# Shaping a Helical Binder for an Acidic Groove on a Gag Domain

Gag proteins form the capsid shells of retrotransposons, and the target here is a retrotransposon gag domain-containing protein from Culicomorpha, possibly a single domain of it. The binder is a small helical protein of 74 residues. Structures and outcomes alike are computed: every verdict below reflects a predicted interface, not a measured affinity.

Target sequence: MAGQNLIGSIPEFYGSVDDWNVYQERLEQFFEVNDIAETKRVALLISVIGGESYKTLRDLCHPVLPKNKTFDELCTLLRKQYTPQVAIFRERTNFYNSRQEPHENVTQWYGRLKKLSVDCKFGENLEAILLDKFVTGLRSGQIMDRLCEENESLKLELALELAVNKECAINASS

Starting binder, the first parent sequence: MSREDLERELEELFRRYPLSELRRALAPHLFRVRDERGDRGVFRAYRAVRRAFGEYSEKEAVLEAILRRFRRIF

Predicted complex (target, then binder):
């Protein structure tokens, strides 16, 4: 009957190959589309996560059983267990050493810079750091010069717009 | 280039240009910082410049703030 039929499915979690953050995002979307009550989230997690992962979770919760913890507590334990400790220093070094590559337009440069920032743990400073690195990593030329004209109130969104517009203008005149 | 050379160039630029034009006039010097001191150097220099312009509205105060910050960077 309709109340027992779920939309979509959630596979088992395999810590050796799966990313816990991605799995949790998919699980939360599964809750949303299927209207899973908050009181049922732990039971569903335990039911779908898979035997090996459950044994690990049970060990992490010892002496308490996983069913007696909140969903958030269980997700925190699983994230800690299965997300490798990201070397913040290494990720920040990769971020700060990056530059716009010869083949990249400004949109591609920004896209790659965002990806490099994912594990840098910049926190509330992320947008300001992205802006400053986006500008200082641009190839020398008219686009960088255009952005350096802006005052200290320049925000990331405007900087990206100005860079794209300047790039289009340069390309149109060649 | 030495910090002293960079400071001398900045003092000349601030003498020559009104505050409203200095952001543009500084851009070529940021490229020299990147070429000579690497990507972290130019990132730090750019942030120092922006902070100084955000903290102060008078040309001499902006210059002194930049010079003070560069001494810690370079």
């Amino acid at each position: 009957m309709a109340g027992q039929n779920l939309i979509g499915s959630i596979p088992e979690f395999y810590g050796s190959v799966d990313d816990w953050n991605v799995y949790q995002e998919r699980l939360e979307q599964f809750f949303e589309v299927n209207d899973i009550a908050e009181t049922k989230r732990v039971a569903l997690l335990i039911s779908v996560i898979g035997g090996e992962s459950y044994k690990t979770l049970r060990d992490l919760c010892h002496p308490v059983l996983p069913k007696n913890k909140t969903f958030d507590e269980l997700c925190t334990l699983l994230r800690k267990q299965y997300t490798p400790q990201v070397a913040i220093f290494r990720e920040r070094t990769n971020f700060y050493n990056s530059r716009q590559e010869p083949h990249e337009n400004v949109t591609q440069w920004y896209g790659r810079l965002k990806k490099l920032s994912v594990d840098c743990k910049f926190g509330e400073n992320l947008e300001a750091i992205l802006l400053d690195k986006f500008v200082t990593g641009l190839r020398s030329g008219q686009i960088m010069d255009r952005l350096c004209e802006e005052n200290e109130s320049l925000k990331l969104e405007l900087a990206l717009e100005l860079a794209v517009n300047k790039e289009c203008a340069i390309n149109a005149s060649s | 280039m030495s910090r002293e050379d960079l400071e001398r160039e900045l003092e000349e630029l601030f003498r020559r240009y009104p505050l409203s034009e200095l952001r543009r006039a500084l851009a070529p010097h940021l490229f020299r910082v990147r070429d000579e001191r690497g990507d972290r150097g130019v990132f730090r220099a750019y942030r120092a410049v922006r902070r100084a312009f955000g903290e102060y509205s008078e040309k001499e105060a902006v210059l002194e703030a930049i010079l003070r910050r560069f001494r810690r960077i370079f």

The site poses a mixed chemical problem. The target offers acidic residues (D132, D145, E149, E152), a basic one (R99), and less polar surface around Y96, I129, V135 and M144. A binder must match charge with opposite charge while still filling the greasy patches. The parent sequence does this with its second and third helices. Each variant below changes one or two residues of the current parent, and a mutation is kept only if the variant is predicted to do better.

## R23V and R34Y

If the binder undergoes R to V at position 23 and R to Y at position 34, its complex with the target is predicted to form far less readily, so the parent stays. Both residues are on helix 2. In the parent, R23 lies against the target's E149 and N151 and forms a salt bridge with E152. R34 hydrogen-bonds to S140 and to the backbone of T136 and L138, despite sitting near the like-charged R99. The variant has no reliably predicted pose, so its new contacts are unknown. Losing a positive charge beside acids probably hurts, but the pair cannot be separated.

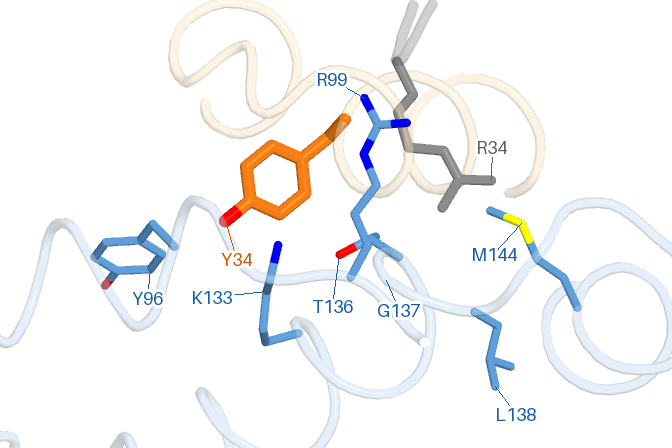
Close-up of R34Y laid onto the earlier pose, with the old side chain gray, the new one orange, and target residues Y96, R99, K133, T136, G137, L138 and M144 blue. Each close-up shows one of several predicted models, with close polar atoms joined by dashes; the discussion ignores those that don't recur across predictions.

## F31Y and V42I

With F to Y at position 31 and V to I at position 42, affinity for the target is predicted to worsen greatly, and the parent is unchanged. F31, on helix 2, rests against the target's S140 and M144; V42, on helix 3, touches T136. Both mutations are conservative, one adding a hydroxyl and the other a little bulk. The model finds no dependable placement for the variant, and the parent's contacts do not show which change is responsible.

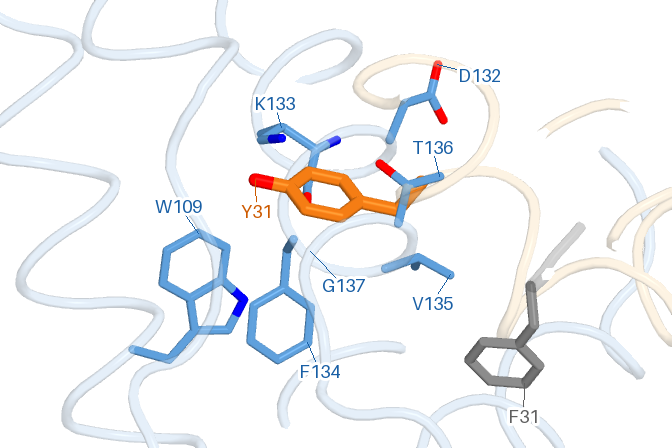
Close-up of F31Y laid onto the earlier pose, with target residues W109, D132, K133, F134, V135, T136 and G137.

## D39L and V42N

Should D to L at position 39 and V to N at position 42 be made, recognition of the target is predicted to deteriorate sharply. The parent is retained. D39, at the start of the binder's helix 3, contacts the target's N97 and R99 and pairs its negative charge with R99. Leucine cannot form that salt bridge, which is a likely part of the loss. Asparagine also puts a polar group where V42 meets T136. No trustworthy pose emerges, and the two effects remain entangled.

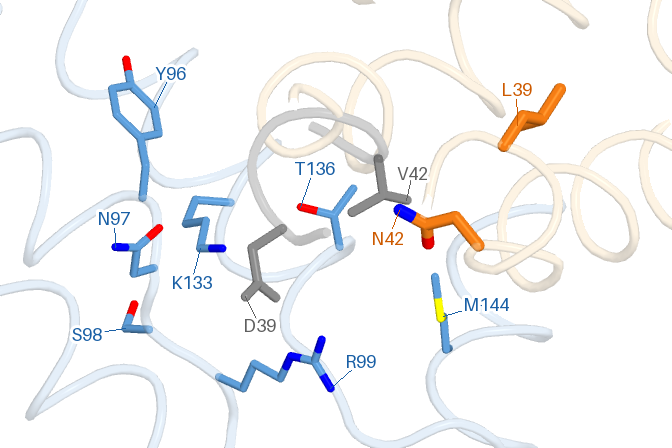
Close-up of D39L and V42N laid onto the earlier pose, with target residues Y96, N97, S98, R99, K133, T136 and M144.

## F31I and R50A

F to I at position 31 together with R to A at position 50, both within the binding region of the binder, is predicted to strongly disfavor binding to the target. The parent carries on. R50, on helix 3, forms a salt bridge with the target's D132, lies against E152 and hydrogen-bonds to the backbone of E152 and L154. Alanine can do none of this through its side chain, a plausible reason for the drop. Isoleucine keeps position 31 greasy but removes its aromatic ring, so it may contribute too. The model gives no confident arrangement to settle the matter.

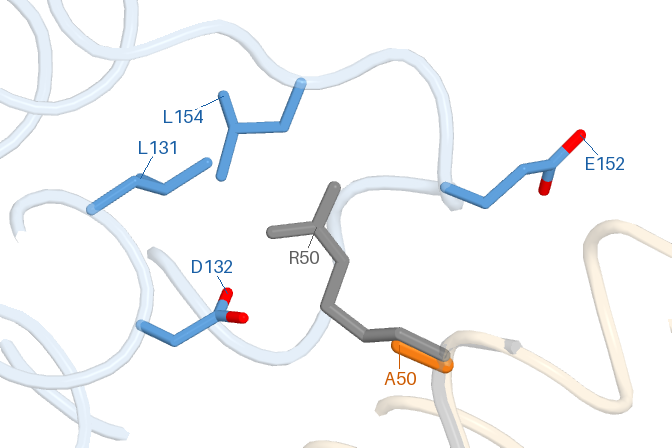
Close-up of R50A laid onto the earlier pose, with target residues L131, D132, E152 and L154.

## F31R and D39G

If the binder undergoes F to R at position 31 and D to G at position 39, the complex is expected to form much less readily, and the parent holds. Arginine replaces the ring that rests on the target's S140 and M144, while glycine removes the acid that pairs with R99. The lost salt bridge is one likely cost. How the variant would sit on the target is not reliably predicted, so the share of each mutation is unknown.

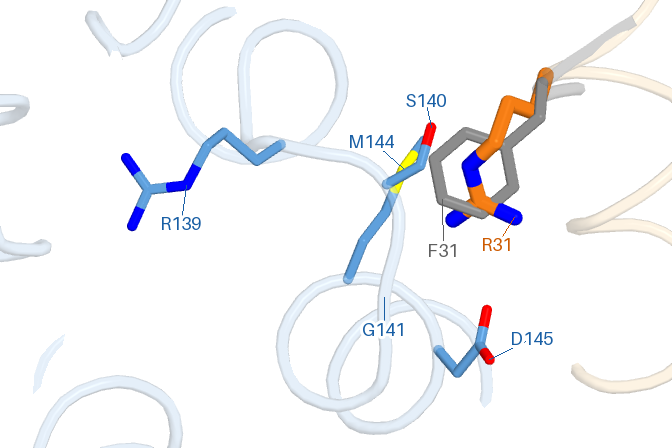
Close-up of F31R laid onto the earlier pose, with target residues R139, S140, G141, M144 and D145.

## R23W and R24I

With R to W at position 23 and R to I at position 24, predicted affinity falls heavily; the parent remains. These neighbors on the binder's helix 2 both face acids on the target: R23 pairs with E152, and R24 pairs with E149. The variant removes both positive charges at once, which probably leaves those acids unsatisfied. Its own contacts cannot be read, as the model does not settle on a pose.

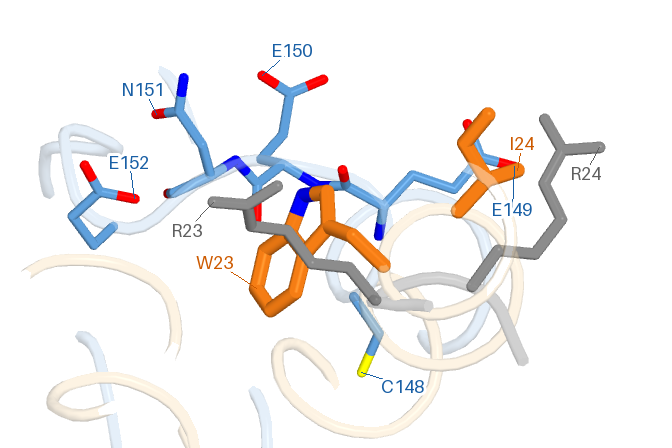
Close-up of R23W and R24I laid onto the earlier pose, with target residues C148, E149, E150, N151 and E152.

## R24Y and R47A

Should R to Y at position 24 and R to A at position 47 be made, recognition of the target is predicted to suffer badly, leaving the parent in place. R24 on helix 2 forms a salt bridge with the target's E149, and R47 on helix 3 forms one with D132. Neither tyrosine nor alanine carries a positive charge, so losing these two pairings is the likeliest explanation. The variant lacks a confident pose, and neither mutation can be blamed alone.

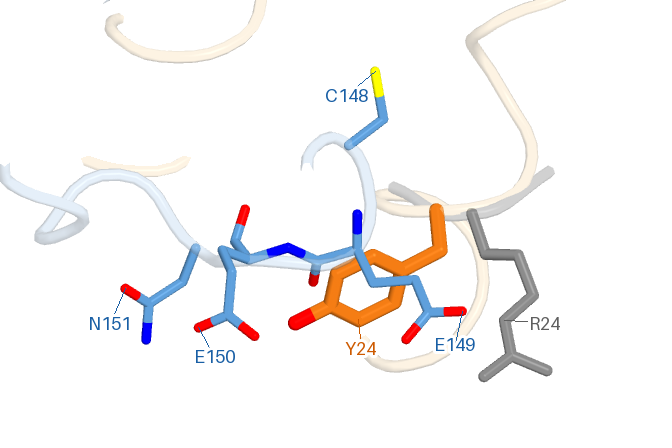
Close-up of R24Y laid onto the earlier pose, with target residues C148, E149, E150 and N151.

## R23Q

On its own, R to Q at position 23 is predicted to disfavor binding strongly, and the parent is kept. With only one mutation, the result belongs to this position. R23 contacts the target's E149 and N151 and pairs with E152. Glutamine is polar and can still hydrogen-bond, but it is neutral. The inference is that polarity alone does not replace positive charge here, although no dependable pose shows what glutamine does instead.

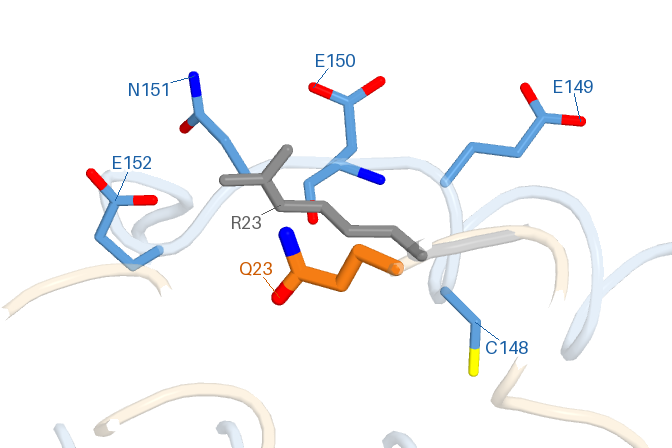
Close-up of R23Q laid onto the earlier pose, with target residues C148, E149, E150, N151 and E152.

## R23L and R47F

If the binder undergoes R to L at position 23 and R to F at position 47, its complex is predicted to form far less readily. The parent is not replaced. Both arginines pair with acids on the target, R23 with E152 and R47 with D132. Leucine and phenylalanine offer greasy surface to carboxylates that favor positive charge, a probable mismatch. The modelled placement is again unreliable, and the two losses are not separated.

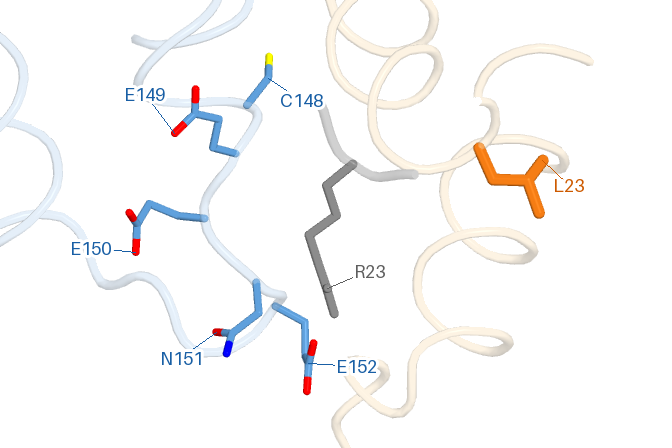
Close-up of R23L laid onto the earlier pose, with target residues C148, E149, E150, N151 and E152.

## R23K

With R to K at position 23 alone, predicted affinity for the target worsens plainly, though less drastically than with R23Q. The parent stays. This time the pose is readable. K23 lies against the target's E149, E150 and N151 and hydrogen-bonds to the backbone of E150, but the salt bridge to E152 is gone. Elsewhere, the binder's F31 gains contact with R139. Keeping the charge seems to preserve the general fit, while the lost pairing with E152 may explain the decline.

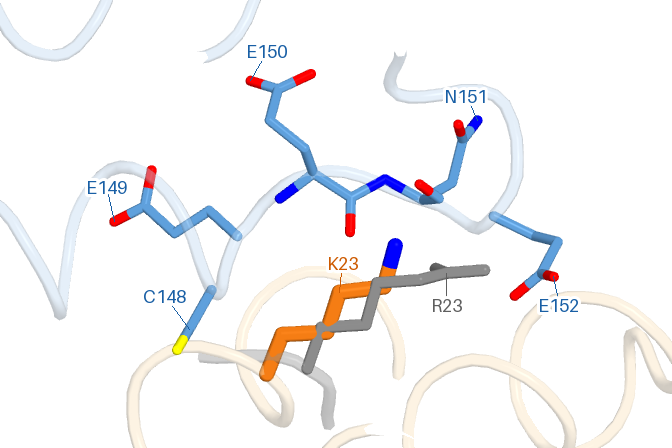
Close-up of R23K, with target residues C148, E149, E150, N151 and E152.

## D39Q and F43I

Should D to Q at position 39 and F to I at position 43 be made, recognition of the target is predicted to deteriorate severely, and the parent continues. D39 pairs with the target's R99. F43, one helical turn further along helix 3, has its ring against Y96, I129, D132 and K133. Glutamine is polar but uncharged, so the salt bridge to R99 cannot form. Isoleucine stays hydrophobic but loses the flat aromatic surface. Either could matter, and the pose is too uncertain to tell.

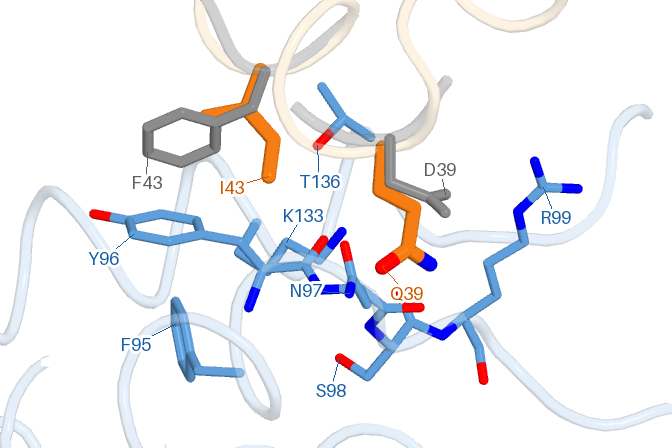
Close-up of F43I and D39Q laid onto the earlier pose, with target residues F95, Y96, N97, S98, R99, K133 and T136.

## R34Q and F43R

R to Q at position 34 with F to R at position 43, both in the binding region, is predicted to weigh heavily against binding. The parent is untouched. R34 supplies hydrogen bonds to the target's S140 and to the backbone of T136 and L138; F43 supplies an aromatic surface for Y96 and I129. Arginine at position 43 brings a charge into a partly greasy contact that also includes the like-charged K133, a plausible source of trouble. No confident pose separates its effect from that of glutamine.

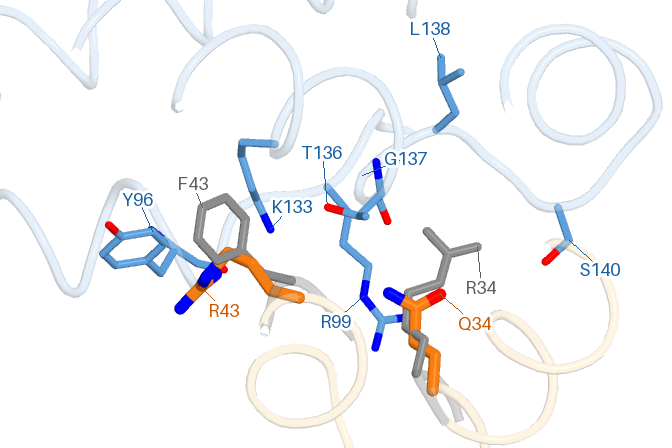
Close-up of R34Q and F43R laid onto the earlier pose, with target residues Y96, R99, K133, T136, G137, L138 and S140.

## R40L and V42E

If the binder undergoes R to L at position 40 and V to E at position 42, the complex is predicted to form far less readily, so the parent persists. On helix 3, R40 lies against the target's Y96 and hydrogen-bonds to T93, and V42 touches T136. Leucine cannot make that side-chain hydrogen bond, and glutamate places a charge where a small greasy group had been. Either change could be costly; without a reliable pose, the blame stays shared.

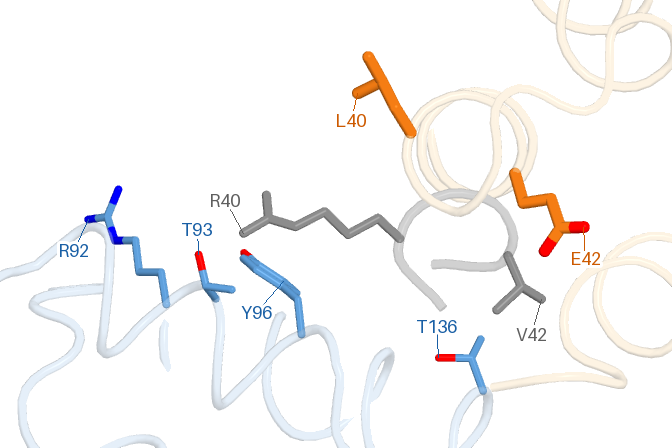
Close-up of R40L and V42E laid onto the earlier pose, with target residues R92, T93, Y96 and T136.

## L6F and F31Y

With L to F at position 6 and F to Y at position 31, affinity for the target is predicted to improve, and this variant becomes the new parent sequence. L6, on helix 1, has no steady contact with the target before or after the change. Y31 keeps F31's contacts with S140 and M144 and adds hydrogen bonds to D145 and to the backbone of G141. Those polar contacts, made possible by the hydroxyl, probably help, but L6F may also contribute.

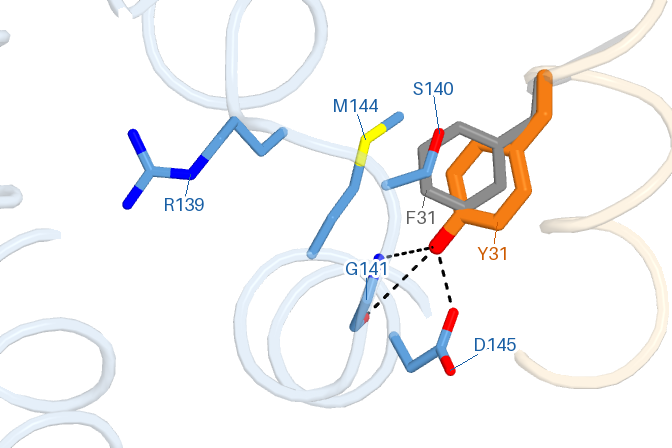
Close-up of F31Y, with target residues R139, S140, G141, M144 and D145.

## G41Q

Should G to Q at position 41 be made, recognition of the target is predicted to improve again, and the mutation is carried forward. Position 41 is on helix 3 and has no steady contact with the target, as glycine or as glutamine. The only gain noted is that the binder's A27 now touches D145. Glycine is the most flexible residue, so replacing it may steady the helix; the contacts themselves do not explain the gain.

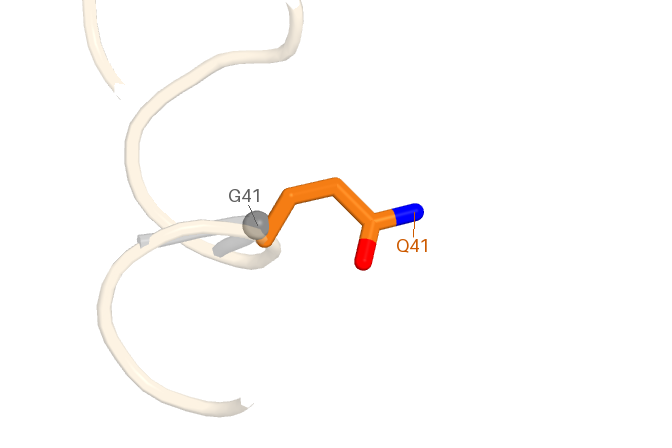
Close-up of G41Q, where no target residue is near enough to be drawn.

## H29F and V42I

H to F at position 29 with V to I at position 42 is predicted to disfavor binding strongly, and the parent, now carrying F6, Y31 and Q41, is kept. H29, on helix 2, has no steady contact with the target, whereas V42 touches T136. The extra bulk of isoleucine may fit poorly there, but the model offers no confident pose to confirm it, and H29F came along with it.

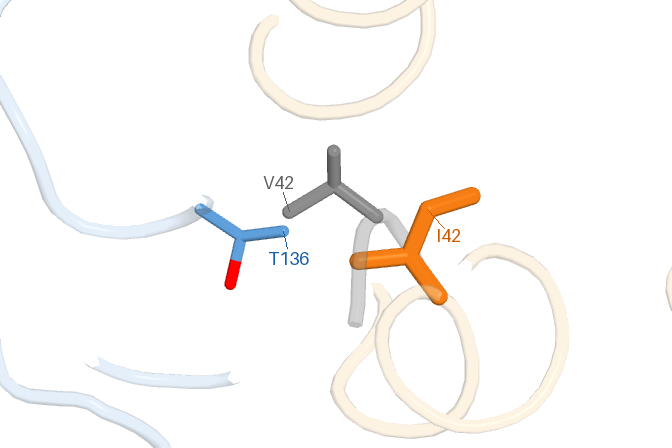
Close-up of V42I laid onto the earlier pose, with target residue T136.

## H29F and D35E

If the binder undergoes H to F at position 29 and D to E at position 35, its complex with the target is predicted to form more readily, and both mutations join the parent. Neither helix 2 position steadily touches the target before or after. D35E preserves the negative charge, and R24 gains contact with the target's D145. These contacts do not clearly explain the improvement, and neither mutation can be credited alone. The result does show that H29F is tolerated in this pairing, which makes V42I the likelier problem in the preceding variant.

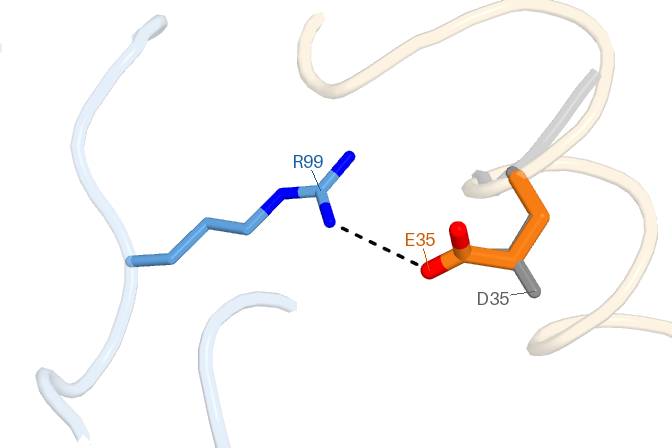
Close-up of D35E, with target residue R99.

## The final design

The last parent is the best design overall. It combines L6F, G41Q, H29F, F31Y and D35E, and is predicted to bind far better than the starting sequence, with a confidently modelled interface.

Final binder sequence: MSREDFERELEELFRRYPLSELRRALAPFLYRVREERGDRQVFRAYRAVRRAFGEYSEKEAVLEAILRRFRRIF

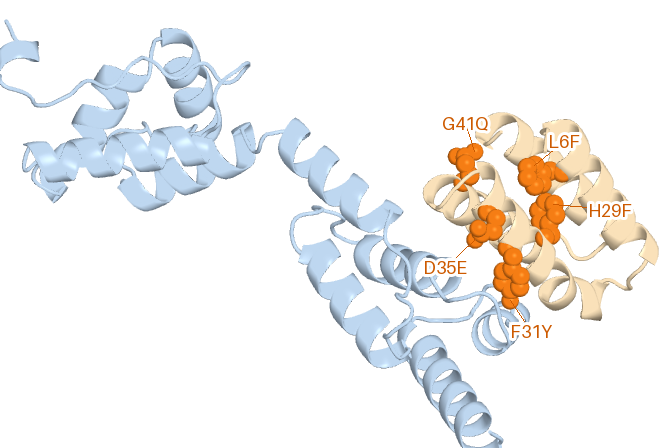
The whole final complex, with the target pale blue, the binder pale orange, and the side chains that differ from the start shown as orange spheres.

## What this target wants from a binder

The predictions favor a binder that answers the target's charges precisely. Helix 2 should present arginine at positions 23 and 24, toward E149 and its neighbors. Position 23 gives the clearest lesson: glutamine alone fails badly, and even lysine is worse than arginine. Still, the salt bridge from R23 to E152 is no longer a steady feature of the final model, so its exact role remains open. On helix 3, arginines at positions 47 and 50 pair with D132, and D39 answers R99. Every variant that replaces one of these three fares far worse, but always alongside a second mutation.

Polar reach matters too. R34 hydrogen-bonds around T136, L138 and S140, and neither tyrosine nor glutamine is supported there, again only in paired tests. R40 lies against Y96, and its one replacement, leucine, is also in a losing pair.

Among the less polar positions, 43 appears to want phenylalanine, and 31 favors an aromatic ring with a hydroxyl. Tyrosine at position 31 appears in one losing pair and one winning pair, so its partner matters. The losing partner, V42I, also fails alongside H29F, which itself later appears in a winning pair. Valine at position 42 is therefore the safer choice; asparagine and glutamate fare no better there.

What to avoid, then, is trading a paired charge for a neutral or greasy side chain, or adding bulk, polarity or charge at position 42. Finally, residues away from the interface deserve attention: G41Q improves the prediction on its own without touching the target, a reminder that contacts alone do not tell the whole story.